# Mutating a nanobody against a Rhizophagus ubiquitin-like domain-containing protein

A loop cysteine offers a binder both its side chain and its backbone at this site on a ubiquitin-like domain-containing protein from Rhizophagus. The site also includes hydrophobic strand residues and acidic loops.

Target sequence: MGFDLGSKMSEITEITEITLNCLIVPFGRLHGLLLDRVTPRVTVRRSQTVSALEVAIQRELVAPYNTVRLSFYKTPDMTPMQPQDLISKFFDEEPRDDYCHIIVHPLSE

Starting nanobody sequence: QVQLVESGGGLVQPGGSLRLSCAASGFPLEFLMINWYRQVPGQGLEWVTSIAMLDFTYYADSVKGRFTVSRDNPKSTVSLQMNSLKPEDTGVYYCMAIPLINIKVRHWGQGTQVTVSS

Predicted structure:
């Protein structure tokens, strides 16, 4: 009986929430966004979709920027992150906390 | 430590052109997002343009079509070509770097004055 439930529970706990460093490019509808607001750090669940990341980042913004629709790119290769994609598709473990994980654009159109 | 030095500012007539440079050292330029801001007299700091990885470029509406940002990673420089300059473009232009590592740290140059006047 080699099943290790404790290890499984620990692994699930470790990958459930992740903290992501984001960099918002203040163009378009984000023009005028204050410099202290362009590098939010957000915590999300890996089982959520990229849409949840949009909501988490919007909560870090003040009106009127908090209603701007957003698009996301994973660093450094700028891979697009689609709203319906699971966050775990791009981050299967807790990333290092010393670099930018995601670039954020205002959504065109 | 990332260090930035701006150059190329000056006095120019409306409709004229200037080319600004931002020389970066202390970190590879290809892993920096370089941002140009300007401080206009009587107004706060205003974002002008940015250049990110893979040469993604972004422009404020007020400069789009007139300004072009580019970079030369081997020379560790970013250039801002400013054409069709207007008096409202007058200000001190700063480059600011956000490295992909330690993104909470913002590195600023000392600025270069651009004056557009008849």
């Amino acid at each position: 009986m080699g099943f290790d439930l404790g290890s499984k529970m620990s692994e699930i706990t470790e990958i459930t929430e992740i903290t992501l460093n984001c960099l918002i490019v203040p163009f378009g509808r984000l023009h005028g966004l204050l410099l202290d607001r362009v590098t939010p750090r957000v915590t999300v669940r890996r089982s959520q979709t990229v849409s949840a990341l949009e909501v988490a980042i919007q909560r870090e913004l003040v009106a009127p920027y908090n209603t701007v629709r957003l698009s996301f790119y994973k660093t450094p290769d700028m891979t697009p992150m689609q709203p319906q994609d699971l966050i775990s598709k791009f981050f299967d473990e807790e990333p290092r906390d010393d670099y930018c994980h995601i670039i954020v654009h205002p959504l065109s159109e | 430590q990332v260090q930035l030095v701006e150059s190329g500012g000056g006095l120019v007539q409306p409709g004229g052109s200037l080319r600004l440079s931002c020389a970066a050292s202390g970190f590879p330029l290809e892993f920096l997002m370089i941002n140009w801001y300007r401080q206009v007299p009587g107004q706060g700091l205003e974002w002008v343009t940015s250049i990110a990885m893979l040469d993604f470029t972004y422009y404020a509406d007020s400069v789009k079509g007139r300004f072009t940002v580019s970079r030369d990673n081997p020379k560790s420089t970013v250039s801002l070509q400013m054409n069709s300059l207007k008096p409202e473009d007058t200000g001190v232009y700063y480059c600011m770097a956000i490295p992909l590592i330690n993104i909470k740290v913002r590195h600023w140059g000392q600025g270069t004055q651009v004056t557009v006047s008849s």

All structures and outcomes here are computed rather than measured, so every binding effect is a prediction.

Numbering is sequential along each chain, with no antibody scheme. Residues belong to the nanobody unless marked as the target's. Each trial mutates the working design, the best so far, and is compared with it.

## Trial 1: L54->F/L100->I

Problem: L54 in CDR2 rests on target D77 and M78. L100 in CDR3 lies against target C100, and their backbones share a hydrogen bond. Evaluate L54->F/L100->I: better binder, worse binder, or equivalent?

Solution: A worse binder, by prediction, so the starting design stays. The variant has no reliable placement. Both side chains remain hydrophobic, which suggests that shape matters at one or both positions.

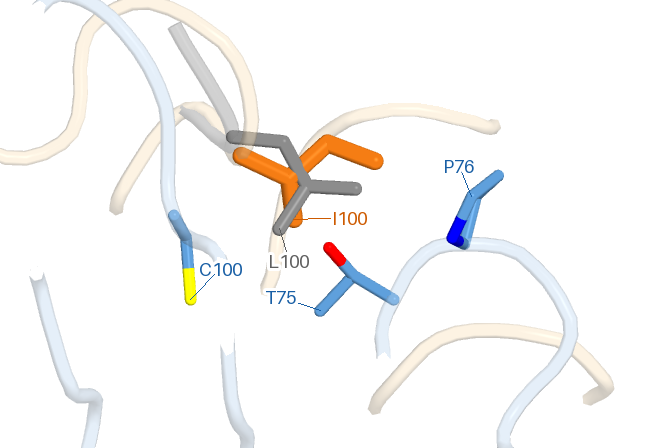
L100->I overlaid on the earlier pose, with the old side chain gray, the new one orange, and target T75, P76 and C100 blue. Only one of the repeated predictions is pictured each time, with dashes for its possible hydrogen bonds; the text follows the consensus of the predictions, so the two can differ.

## Trial 2: L100->P/R106->Y

Problem: L100 pairs with target C100, while R106 in CDR3 hydrogen-bonds to target T39 and the backbone of target L35. Does L100->P/R106->Y render the binder less effective?

Solution: Yes, it is predicted to be far less effective and is dropped. Its pose is uncertain. Proline lacks a backbone NH and tyrosine cannot reproduce arginine's spread of donors, so either could cost hydrogen bonds.

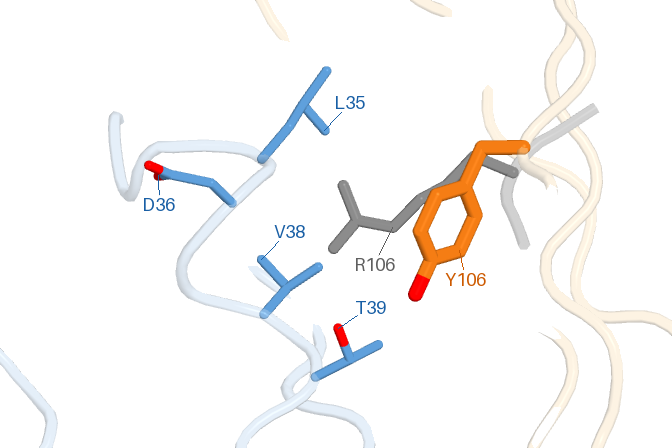
R106->Y overlaid on the earlier pose, near target L35, V38 and T39.

## Trial 3: A52->I/I101->Y

Problem: A52 in CDR2 makes no lasting contact, and I101 in CDR3 only grazes target D98 and Y99. Could A52->I/I101->Y weaken the interaction?

Solution: Unlikely; it is expected to strengthen it, and this becomes the working design. I52 reaches target M78 and I103, and Y101 rests on target Y99, although L54 loses target M78. Either larger side chain may help by covering more nonpolar surface.

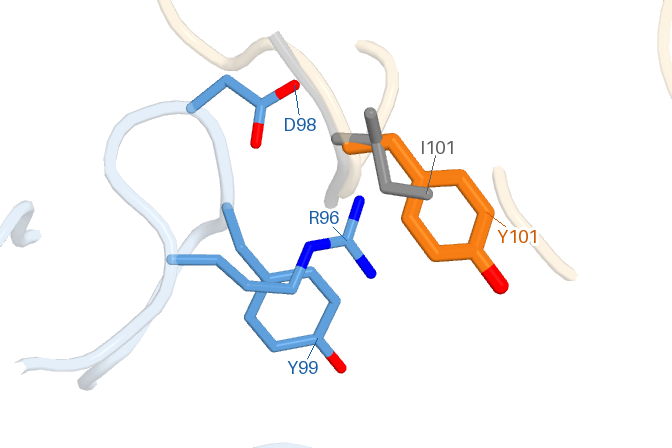
I101->Y beside target R96, D98 and Y99.

## Trial 4: I52->E/I103->T

Problem: I52 touches target M78 and I103. The nanobody's own I103, in CDR3, meets target N21, T39 and C100. Would the I52->E/I103->T variant bind better or worse than the working design?

Solution: Far worse, as modeled, and it is discarded. No dependable pose emerges. A charge against hydrophobic residues and a smaller, more polar side chain at 103 are both plausible costs.

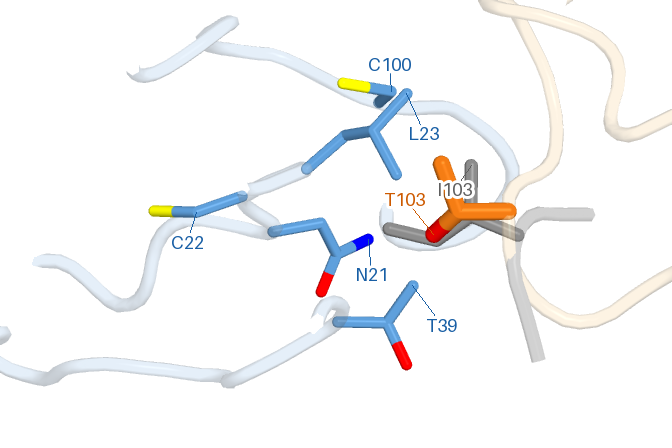
I103->T among target N21, L23, T39 and C100.

## Trial 5: Y58->L/L100->W

Problem: Y58 in CDR2 lies against target V25, F27 and H105, hydrogen-bonding to the histidine. L100 sits on target C100. Is the Y58->L/L100->W variant a poorer binder than the working design?

Solution: Yes, a much poorer one in prediction, and it is not kept. Its contacts are uncertain, but leucine lacks tyrosine's ring and hydroxyl, and tryptophan may crowd the backbone pairing.

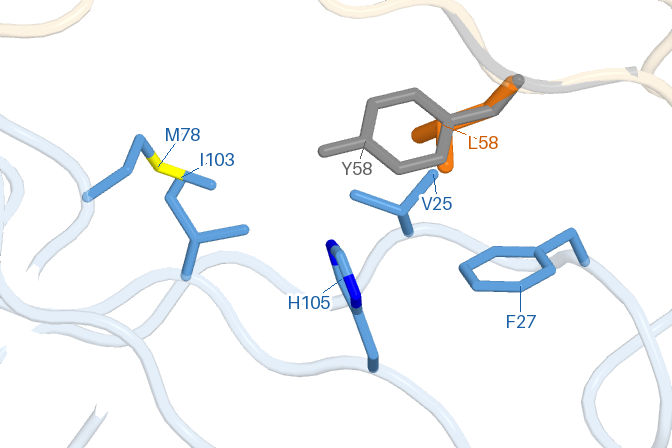
Y58->L overlaid on the earlier pose, near target V25, F27 and H105.

## Trial 6: Y58->P/R106->K

Problem: Y58 hydrogen-bonds to target H105, and R106 to target L35 and T39. After Y58->P/R106->K, how well does this nanobody bind?

Solution: Much less well than before, by prediction, so the working design stands. The variant cannot be placed reliably. Proline may distort the backbone, while lysine keeps arginine's charge but may not bridge its partners.

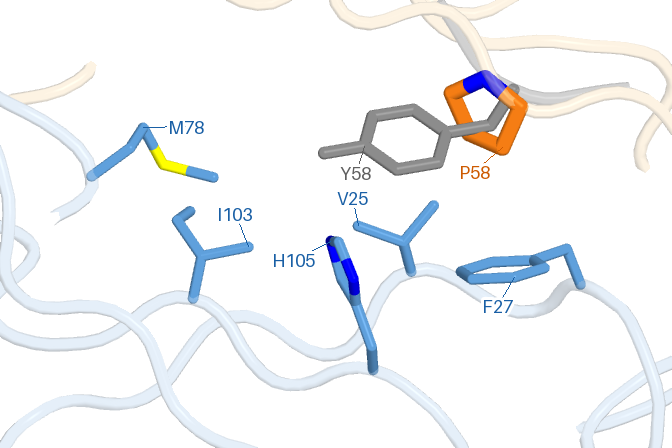
Y58->P overlaid on the earlier pose, beside target V25, F27 and H105.

## Trial 7: Y58->F/Y101->M

Problem: Y58 contacts target V25, F27 and H105, and Y101 leans on target Y99. Evaluate Y58->F/Y101->M: better binder, worse binder, or equivalent?

Solution: A far worse binder, as computed, and it is set aside. F58 keeps the same neighbors but loses the hydrogen bond to target H105. M101 still touches target Y99, and M53 gains target P76. The missing hydroxyl is a likely cause, though losing the ring at 101 may also matter.

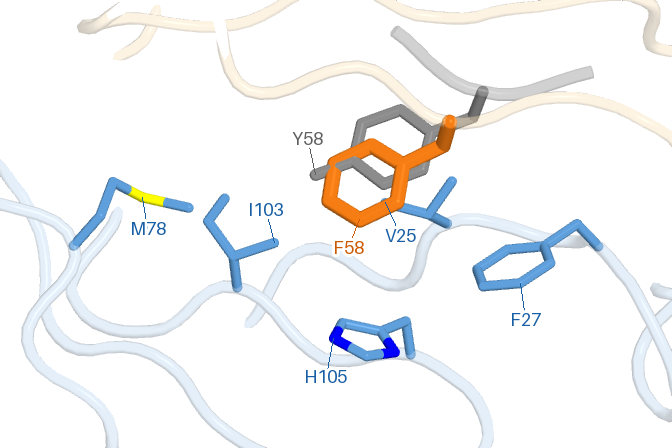
Y58->F beside target V25, F27 and H105.

## Trial 8: I52->N/K104->R

Problem: I52 sits against target M78 and I103, and K104 in CDR3 hydrogen-bonds to the backbone of target T39. Does I52->N/K104->R render the binder less effective?

Solution: No, it is predicted to be more effective, and both mutations carry forward. R104 forms salt bridges with target D97 and D98 and rests against the latter, despite lying near the positive target R41. N52 only brushes target M78, which L54 regains, and N102 loses its backbone bond to target D98. The salt bridges plausibly outweigh the losses.

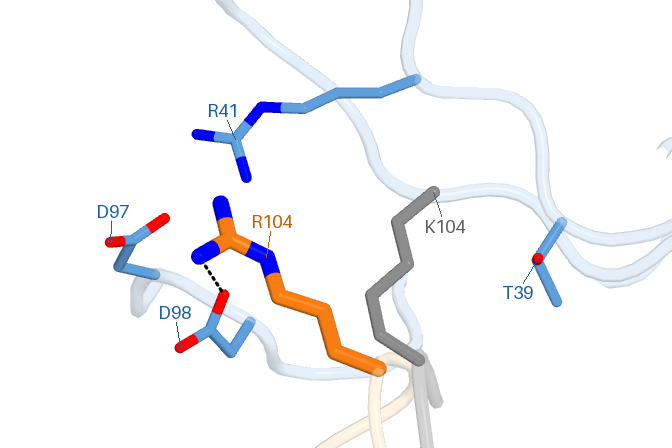
K104->R among target T39, R41, D97 and D98.

## Trial 9: Y58->R/L100->P

Problem: Y58 covers target V25, F27 and H105, while L100 now touches target T75 as well as pairing with target C100. Could Y58->R/L100->P weaken the interaction?

Solution: Yes, it is expected to weaken it greatly, and neither mutation stays. The binding geometry is unresolved. Arginine may suit the largely nonpolar patch poorly, and proline may disrupt the backbone pairing.

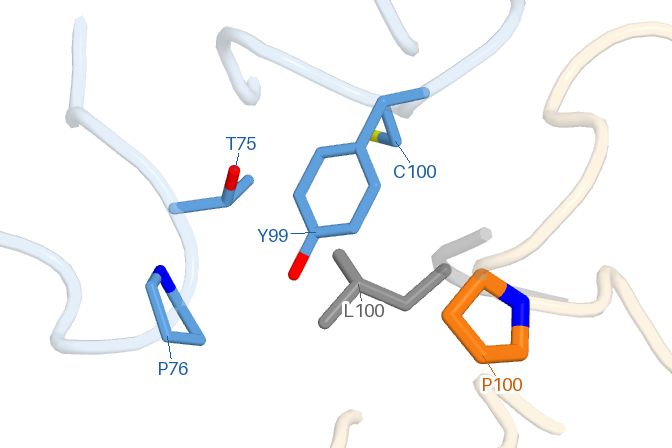
L100->P overlaid on the earlier pose, near target T75, Y99 and C100.

## Trial 10: L54->Y/Y58->F

Problem: L54 contacts target D77 and M78, and Y58 hydrogen-bonds to target H105. Would the L54->Y/Y58->F variant bind better or worse than the working design?

Solution: Far worse, by prediction, so it is dropped. No trustworthy pose is found. The hydroxyl at 58 is again a suspect, although a bulky ring at 54 could contribute.

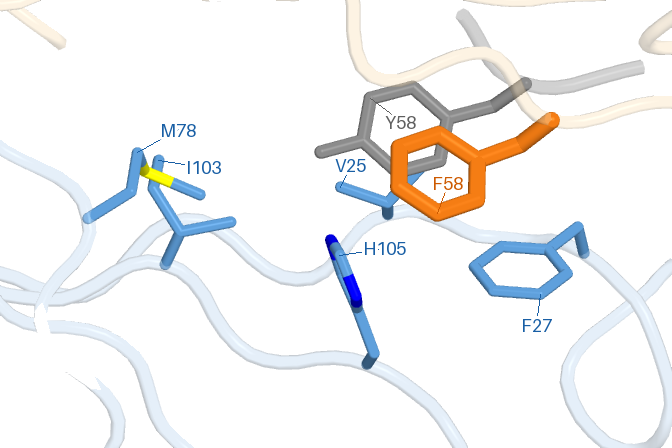
Y58->F with target V25, F27, M78 and H105.

## Trial 11: Y58->N/N102->L

Problem: Y58 rests on target V25, F27 and H105, whereas N102 in CDR3 only skims target D98. Is the Y58->N/N102->L variant a poorer binder than the working design?

Solution: Yes, it is computed to be much poorer and is discarded. Its placement is unclear. Asparagine can hydrogen-bond but is probably too short to replace tyrosine, and leucine might alter the CDR3 loop's shape.

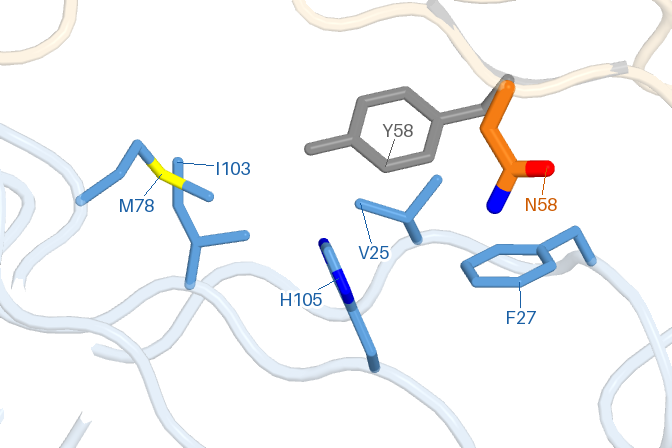
Y58->N overlaid on the earlier pose, near target V25, F27 and H105.

## Trial 12: N52->Y/Y58->N

Problem: N52 hardly reaches target M78, while Y58 engages target V25, F27 and H105. After N52->Y/Y58->N, how well does this nanobody bind?

Solution: It is expected to bind far less well, leaving the working design unchanged. Modeling gives no firm arrangement. A ring at 52 apparently cannot make up for one removed at 58, and may itself crowd the interface.

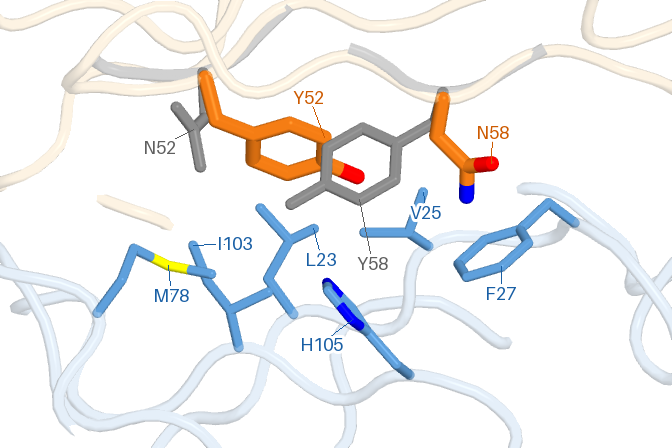
N52->Y/Y58->N overlaid on the earlier pose, near target V25, F27, M78 and H105.

## Trial 13: L54->F/I103->N

Problem: L54 touches target D77 and M78. The nanobody's I103 now nestles among target N21, C22, L23, T39 and C100, with a backbone hydrogen bond to target D98. Evaluate L54->F/I103->N: better binder, worse binder, or equivalent?

Solution: A far worse binder in prediction, and it is not kept. New contacts cannot be assigned reliably. Asparagine probably sacrifices nonpolar packing, and phenylalanine may fit poorly at 54.

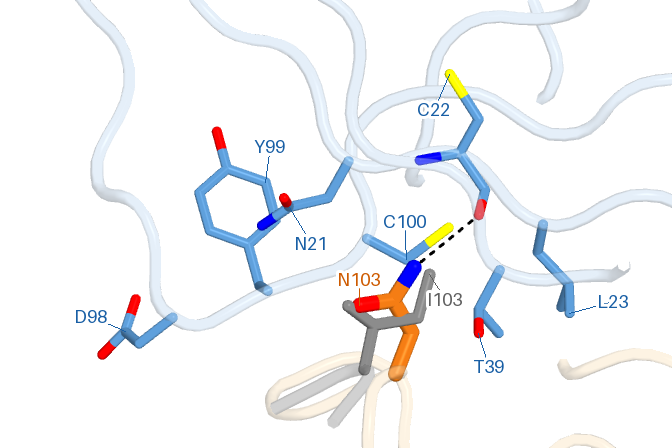
I103->N among target N21, C22, L23, T39 and C100.

## Trial 14: I103->F/R106->I

Problem: The nanobody's I103 sits by target L23 and C100, and R106 bonds to target L35 and T39. Does I103->F/R106->I render the binder less effective?

Solution: Yes, far less effective as modeled, so the working design holds. The pose is doubtful. Phenylalanine may overfill the space at 103, and isoleucine's side chain cannot supply arginine's hydrogen bonds.

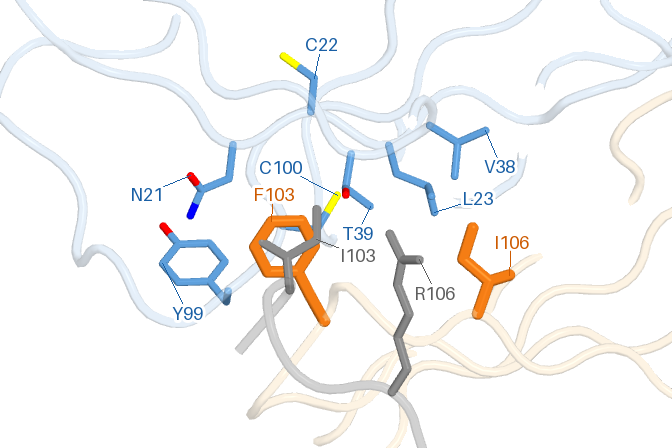
I103->F/R106->I near target L23, V38, T39 and C100.

## Trial 15: N52->T/I103->V

Problem: N52 grazes target M78, and the nanobody's I103 contacts target N21, C22, L23, T39 and C100. Could N52->T/I103->V weaken the interaction?

Solution: Yes, it is predicted to weaken it sharply and is set aside. There are no dependable contacts to explain so large an effect from such modest changes. Valine may be too short to fill the space at 103.

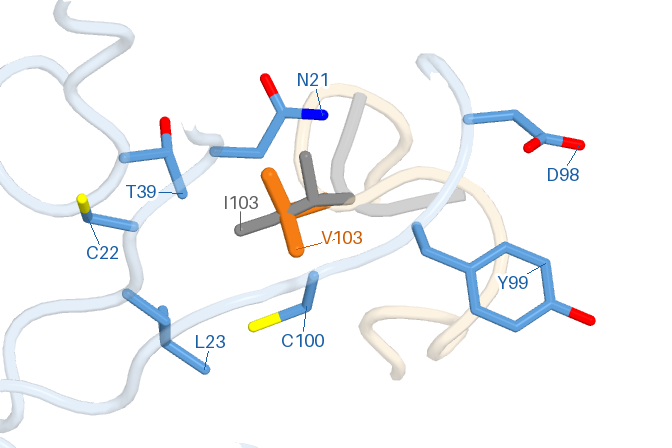
I103->V among target N21, L23, T39 and C100.

## Trial 16: M33->Y/Y58->E

Problem: M33 in CDR1 lies on target L23 and V25, and Y58 on target V25, F27 and H105. Would the M33->Y/Y58->E variant bind better or worse than the working design?

Solution: Far worse, as computed, and it is dropped. No convincing pose results. Glutamate probably suits the nonpolar patch badly, and tyrosine may be too bulky at 33.

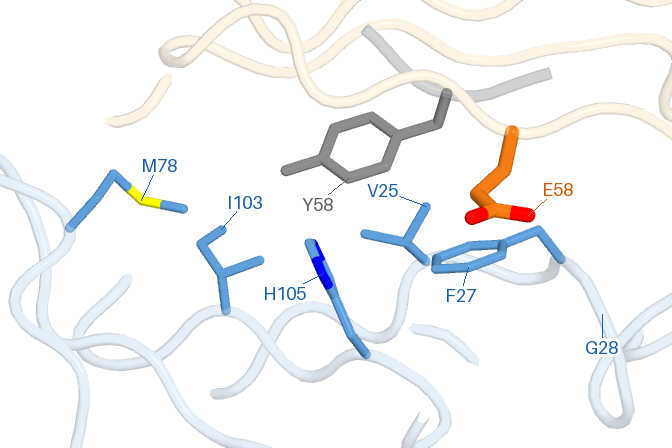
Y58->E beside target V25, F27 and H105.

## Trial 17: M33->A/N52->I

Problem: M33 rests against target L23 and V25, while N52 only brushes target M78. Is the M33->A/N52->I variant a poorer binder than the working design?

Solution: No, it is predicted to be a better binder and becomes the working design. I52 restores packing against target M78 and I103, while A33 just skims target L23. The nanobody's I103 loses target C22, and R104 stops packing against target D98 but keeps its salt bridges. Isoleucine may supply the gain, perhaps with alanine making room, but their effects are not separated.

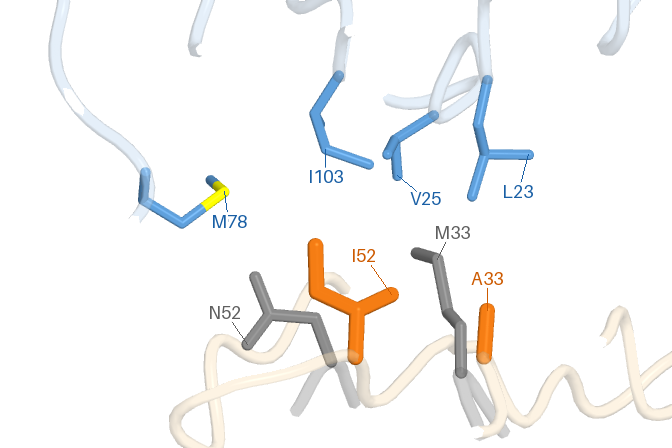
M33->A/N52->I near target L23, V25, M78 and I103.

## The final design

The best design comes from trial 17. It differs from the start by M33->A/A52->I/I101->Y/K104->R and is predicted to bind far better, with a confidently modeled interface.

Final sequence: QVQLVESGGGLVQPGGSLRLSCAASGFPLEFLAINWYRQVPGQGLEWVTSIIMLDFTYYADSVKGRFTVSRDNPKSTVSLQMNSLKPEDTGVYYCMAIPLYNIRVRHWGQGTQVTVSS

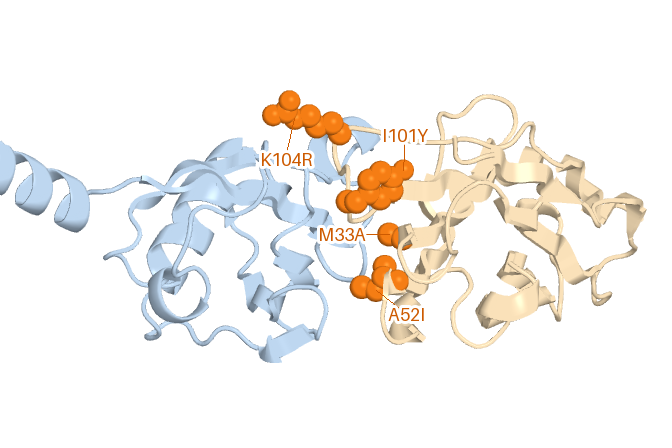
The whole final complex, with the target pale blue, the binder pale orange, and side chains that differ from the start as orange spheres.

## What this target wants from a binder

Because mutations come in pairs, preferences at single positions are inferences.

The predictions favor tyrosine at 58, with a ring for target V25 and F27 and a hydroxyl for target H105. Around target C100, they favor leucine at 100 and isoleucine at 103, which combine aliphatic packing with backbone hydrogen bonds. Arginine suits 104, facing target D97 and D98, and 106, bridging target L35 and T39.

They also favor isoleucine at 52 against target M78 and I103, together with alanine at 33, although asparagine at 52 is tolerated alongside R104. Tyrosine at 101 suits target Y99. M53, L54 and F56 surround target M78, while framework Y37 and W108 cover target L35 and W47 meets target P26 and F27. Of these supporting residues, only L54 is varied.

The predictions disfavor variants that replace Y58, L100, I103 or R106, even conservatively, and those with aromatic rings at 33, 52 or 54 or glutamate at 52.